Scientist: What surface does this nanobody cover on its target, the ascorbate-specific PTS system EIIA component from Enterococcus? Here are the sequences.

Target: MLKEQLIGQTMFVEAIDSWQEAIQMGARPLLEKGIIEESYVEAMIQNVLDNGNYIILLPKVAMPHARPEHGSNGIGMTFLHLKEPVMFPGEEPVEVLFTLSSDSPDGHLELIANLGELLSNEELYQKLFEVETEQALFDLIKE

Starting nanobody: EVQLVESGGGVVQPGGSLRLSCVASRIIRYMLIAAWYRQTPGNQRDWLATITFGGRTNYADSVKGRFTVSRDNAKNTVYLQMNSLRPEDTALYYCRDEVYEYWGQGTLVTVSS

The predicted pose of the binder on its target:
């Protein structure tokens, strides 16, 4: 479930200066655990520069990710909530980032399915922007 | 393994229209980010359009204004509406799940003068 993948990998901040810094902050728990390398963070940023805002899944919600060969050593996910939105290219506001890593193309099938179920539930999606602690997030996604 | 299946290709005259479909297998429960590409013989696959789970779209300049990508999340299906087709749009068209990096087998579009 999402909770088990997110324990100790959630971050709640007031604001951040740039979308690049938001991606870097969201990646930090995965870097610290060796799940990704710094090259993976660079690849996530470069993907936005090269391909635009394709990682913005729904209004205000982004899912930074890159190809496994760019520096992933395993499966992982983090959650970053910004109380004040950060602007992505094209003046697109983002408040929630789910950073995703996998060491194989289908290694995170279940994580992606669980994220899709969360985001497809309108009530849960709207409440994401109100969570301010890891426990509040886990109370929300307990299902 | 085939996880994505494109359909809707065929032969059409210049100026005509076609609608392509891409259906994901049940293993891909949600296509969070999907894209269309095309390939002509001897060339690499060219990106055409991307659509996110919430419906945000981006297009390559070469098709902007003529092609429209859309999706039906209940059917786990992505569409490419192609209007004002030109002979240079002749290609094998591929659907791709951008998160899993799965490709379909392709559907052939031929625009004959």
């Amino acid at each position: 479930m999402l909770k088990e993948q997110l324990i100790g990998q959630t971050m709640f901040v007031e604001a951040i200066d740039s979308w690049q810094e938001a991606i870097q902050m969201g990646a930090r728990p995965l870097l610290e655990k060796g799940i990704i390398e710094e090259s993976y963070v660079e690849a996530m940023i470069q993907n936005v520069l090269d391909n635009g805002n394709y990682i913005i899944l729904l209004p205000k919600v982004a899912m930074p990710h890159a190809r496994p060969e760019h520096g992933s050593n395993g499966i992982g996910m983090t959650f970053l909530h910004l109380k004040e939105p950060v602007m992505f290219p094209g003046e697109e506001p983002v408040e929630v980032l789910f950073t995703l890593s996998s060491d194989s193309p289908d290694g995170h099938l279940e994580l992606i399915a669980n994220l899709g179920e969360l985001l497809s539930n309108e009530e849960l999606y709207q409440k994401l922007f109100e969570v301010e602690t890891e426990q509040a997030l886990f109370d929300l996604i307990k299902e | 393994e085939v996880q994505l299946v494109e359909s809707g290709g065929g032969v059409v005259q210049p100026g005509g229209s076609l609608r392509l479909s891409c259906v994901a297998s049940r293993i891909i429960r949600y296509m969070l980010i999907a894209a269309w590409y095309r390939q002509t013989p001897g060339n690499q696959r060219d990106w055409l359009a991307t659509i996110t789970f919430g419906g945000r779209t981006n297009y390559a300049d070469s098709v902007k204004g003529r092609f429209t990508v859309s999706r039906d999340n209940a059917k786990n299906t992505v569409y490419l509406q192609m209007n004002s087709l030109r002979p240079e749009d002749t290609a094998l068209y591929y659907c791709r799940d951008e998160v899993y990096e799965y490709w379909g087998q392709g559907t052939l579009v031929t625009v004959s003068s």

Colleague: It covers a largely hydrophobic patch formed by the target's N53 to L58 loop, strand residue M63 and the helical stretch from H108 to S120, with charged residues around the rim. Numbering is sequential along each chain, not by an antibody scheme. All structures and outcomes here are computed, not measured.

Scientist: We begin with F53M in the binder's CDR2, where the phenylalanine rests against the target's L58, L119 and S120. What happens?

Colleague: The substitution is predicted to be neutral and is not kept. Methionine retains those contacts and adds L57, so a flexible hydrophobic chain seems an adequate replacement for the ring.

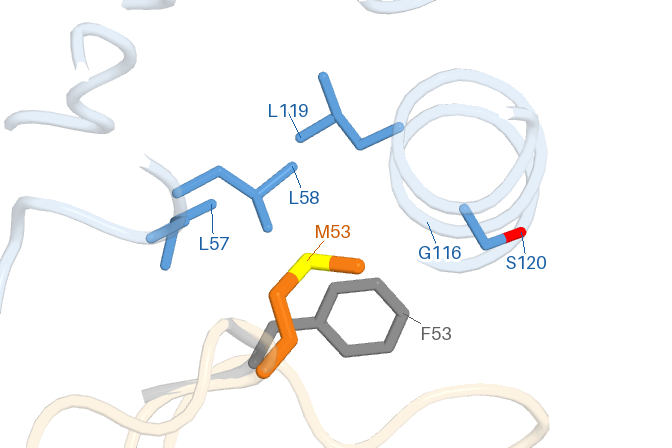
F53M beside target L57, L58, L119 and S120, with the old side chain gray, the new one orange and target residues blue. Here and below, any dashes link polar atoms that lie close in one sampled model; the description keeps to bonds found in a majority of the models.

Scientist: And R56L, also in CDR2? The arginine touches the target's N53 and forms a salt bridge with its E92.

Colleague: Predicted affinity rises, making this the running best. Leucine lies against the target's N53 and I56, and binder N58 gains a hydrogen bond to N53. These gains probably outweigh the lost salt bridge, since exposed ion pairs often contribute little.

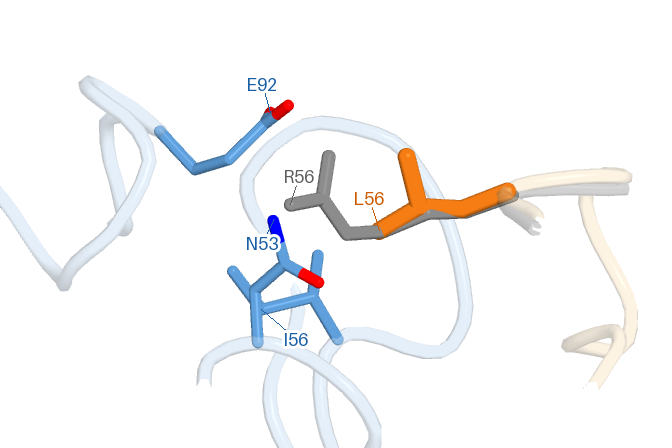
R56L with target N53, I56 and E92.

Scientist: The next round pairs L32V in CDR1 with E101Y in CDR3. The leucine contacts target L57, M63 and I112, while the glutamate pairs with target R67.

Colleague: Together they are predicted to be deleterious, and are dropped. Valine no longer reaches M63, and tyrosine touches R67 without a salt bridge. This round alone cannot apportion the blame.

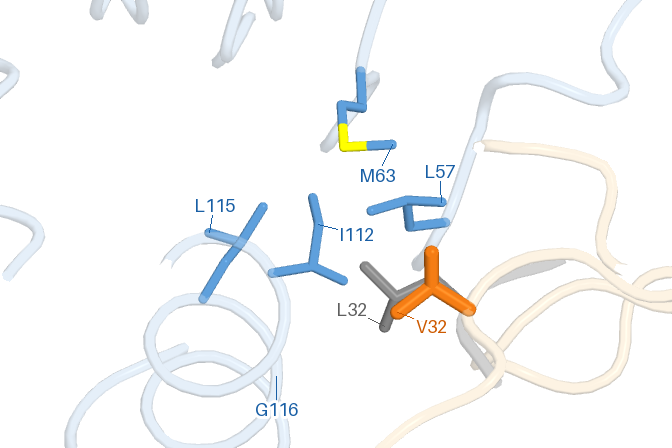
L32V among target L57, M63 and I112.

Scientist: What about L32V alone, shortening that same contact with L57, M63 and I112?

Colleague: Predicted affinity falls sharply, so leucine stays. Valine again loses M63, probably leaving a gap in the hydrophobic center. The pair fared less badly, suggesting that E101Y softened the loss.

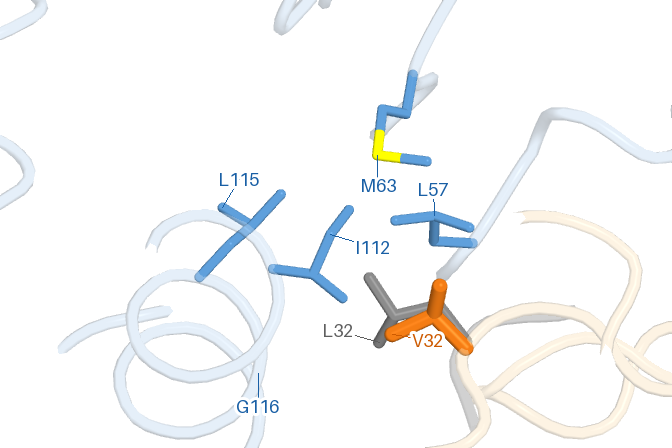
L32V on its own, with target L57, M63 and I112.

Scientist: Binder Y30, in CDR1, lies along the target's helix at A113, G116 and E117. How does Y30V fare?

Colleague: It is predicted to be deleterious. Valine trades all three contacts for one with I112. Target G116 has no side chain, leaving a flat spot that a ring likely covers better.

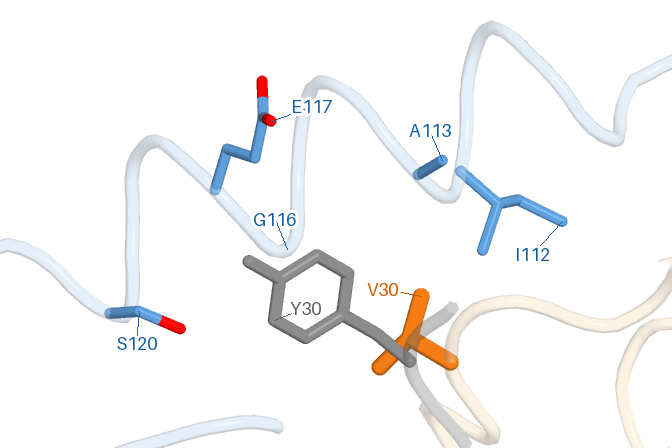
Y30V near target I112, A113, G116 and E117.

Scientist: And Y30S, replacing the ring on those three residues with a small polar group?

Colleague: The predicted fall in affinity is large, and tyrosine remains. Serine only grazes the target's S120, apparently leaving the helix face uncovered.

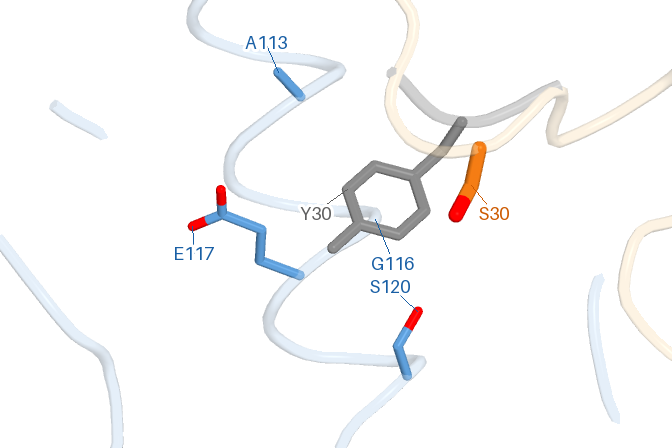
Y30S near target A113, G116, E117 and S120.

Scientist: In the running best, CDR3 residue Y102 touches and hydrogen-bonds to the target's D106. What does Y102E do?

Colleague: Predicted affinity holds about steady, so it is not adopted. Glutamate puts a negative charge near D106, and binder Y100 loses its hydrogen bond to the target's L109 backbone. The contacts don't explain why that is tolerated.

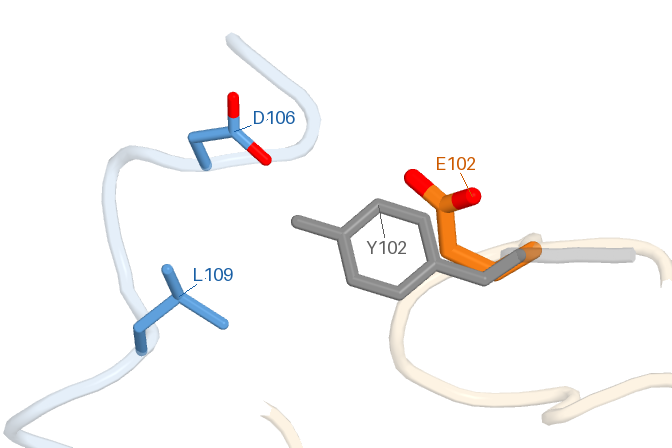
Y102E with target D106 and L109.

Scientist: How about Y102F, which removes just the hydroxyl from that D106 contact?

Colleague: That is also predicted to be neutral and is set aside. Phenylalanine only brushes D106. Both results suggest that this hydrogen bond matters little.

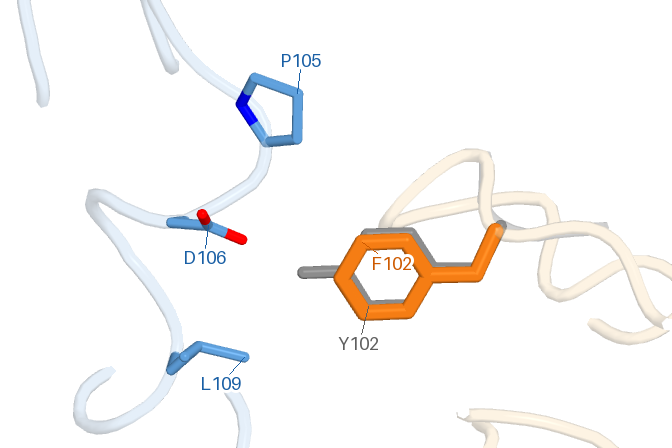
Y102F with target P105, D106 and L109.

Scientist: CDR1 residue I27 leans on the target's L109. What comes of I27L?

Colleague: Predicted affinity is essentially unchanged, and isoleucine stays. Leucine makes scant contact with L109, so close packing here is probably dispensable.

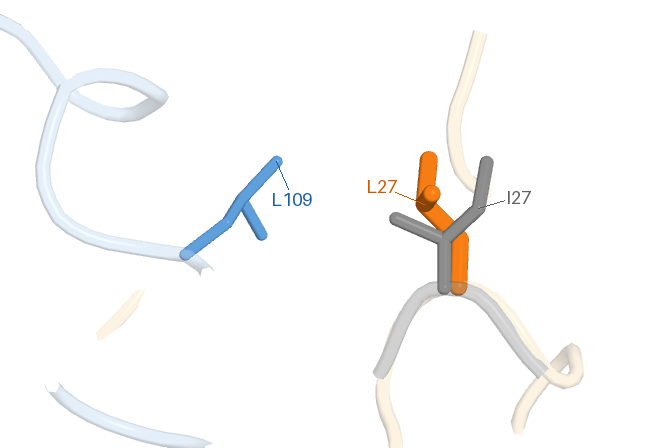
I27L beside target L109.

Scientist: Now F53M comes with Y100N in CDR3. In the running best, F53 touches target L58 and S120. Y100 contacts target H108, L109 and I112 and hydrogen-bonds to the L109 backbone.

Colleague: The pair is predicted to be beneficial and becomes the running best. Methionine reaches L57, L58, L119 and S120, while asparagine touches only L109, and binder E101 loses its salt bridge to R67. The earlier neutral F53M hints at a role for Y100N, but that round preceded R56L, so neither substitution can take sole credit. The thinner CDR3 contacts offer no explanation for the gain.

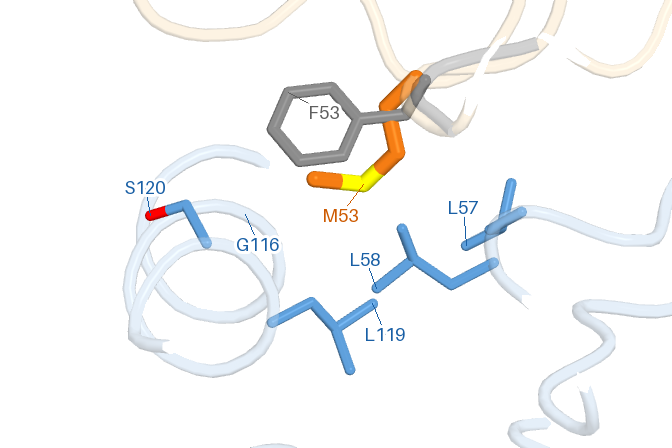
F53M with target L57, L58, L119 and S120.

Scientist: Back at the tyrosine covering target A113, G116 and E117, what about Y30H?

Colleague: It is predicted to be neutral, so tyrosine is retained. Histidine loses A113 but keeps G116 and E117, and hydrogen-bonds to E117. Given the valine and serine results, a flat ring seems to be what counts.

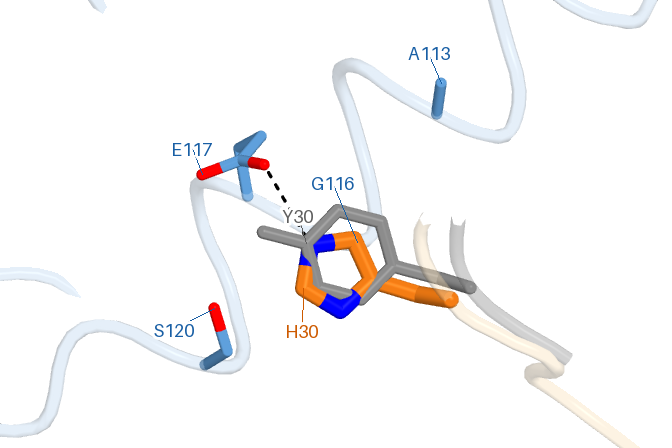
Y30H along target A113, G116 and E117.

Scientist: Binder G54, in CDR2, forms a backbone-to-backbone hydrogen bond with the target's L57. What follows from G54Q?

Colleague: Predicted affinity drops steeply, and glycine stays. Glutamine touches target L58 and P59, but the backbone bond disappears. Binder T52 also loses its bond to the I56 backbone, and binder M53 loses L57 and L58. A side chain here probably pushes the two loops apart.

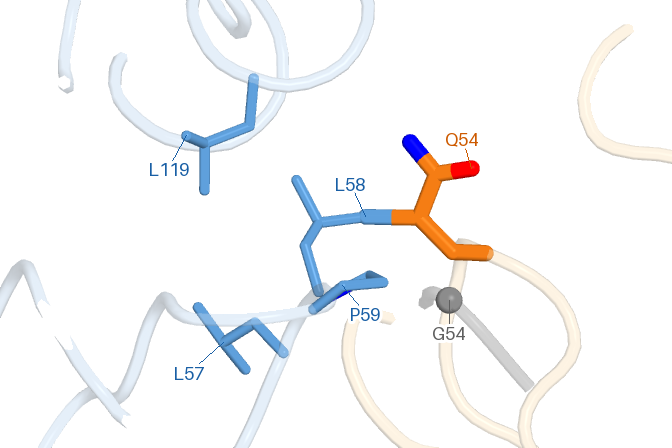
G54Q with target L57, L58 and P59.

Scientist: Consider E101K with Y102H in CDR3. At this point E101 touches the target's P105, and Y102 its L109.

Colleague: The combination is predicted to be strongly deleterious and is discarded. Lysine contacts P68 and P105, histidine keeps L109 and hydrogen-bonds to D106, and binder N58 loses its bond to target N53. A positive charge near the target's R67 may be unfavorable, but neither substitution appears alone.

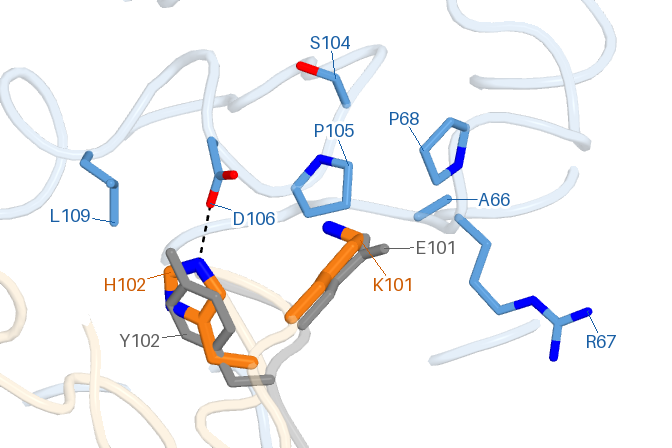
E101K and Y102H near target R67, P68, P105, D106 and L109.

Scientist: What of N58Y in CDR2, where the asparagine hydrogen-bonds to the target's N53?

Colleague: Predicted affinity falls, so asparagine is kept. Tyrosine meets target Y54, but the hydrogen bond goes, binder L56 loses N53, and binder T52 loses I56. The bulky ring likely unsettles how CDR2 sits.

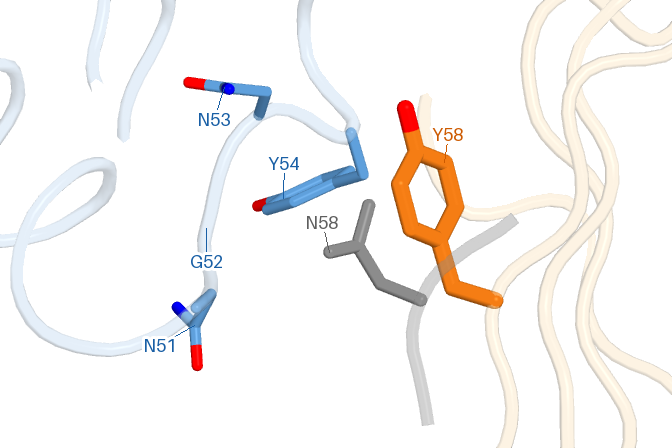
N58Y with target N53 and Y54.

Scientist: And E101D, shortening the glutamate that touches target P105?

Colleague: This is predicted to be beneficial and gives a new running best. Aspartate has only a glancing contact with R67, while binder E98 now rests against the target's H65 and hydrogen-bonds to it. The benefit may be indirect, with the shorter acid letting CDR3 settle differently.

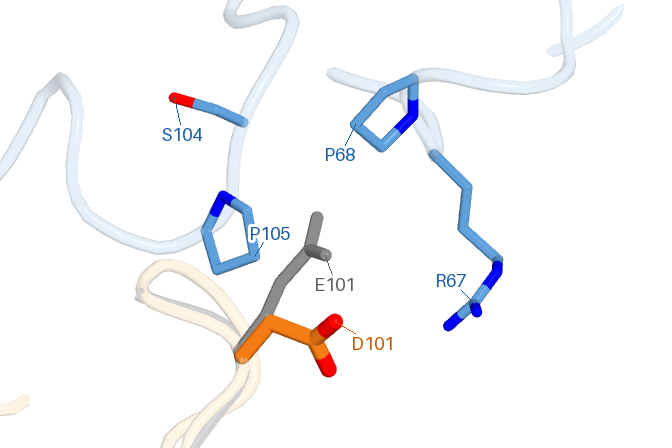
E101D near target R67, P68 and P105.

Scientist: Which design is best overall?

Colleague: The one carrying F53M, R56L, Y100N and E101D. Its predicted affinity is far above the starting nanobody's, and its interface is modelled with confidence.

Final nanobody: EVQLVESGGGVVQPGGSLRLSCVASRIIRYMLIAAWYRQTPGNQRDWLATITMGGLTNYADSVKGRFTVSRDNAKNTVYLQMNSLRPEDTALYYCRDEVNDYWGQGTLVTVSS

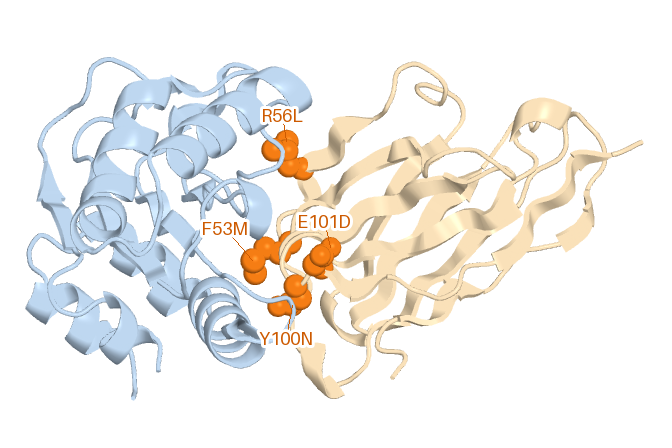
The final complex, with the target pale blue, the binder pale orange and the side chains that differ from the start as orange spheres.

Scientist: So what does this target want from a binder?

Colleague: The predictions favor a leucine at binder position 32, long enough to reach the target's M63 between L57 and I112, and a flat ring at 30, tyrosine or histidine, over its G116 and E117. In CDR2 they favor glycine at 54, keeping the backbone close to the target's L57, and asparagine at 58, bonding to its N53. Leucine suits position 56 better than arginine, and either methionine or phenylalanine serves at 53.

In CDR3 they favor aspartate at 101 and, at least alongside M53, asparagine at 100. Positions 27 and 102 tolerate the single substitutions tried. The predictions argue against small side chains at 30 or 32, bulk at 54 or 58, and lysine at 101 combined with histidine at 102.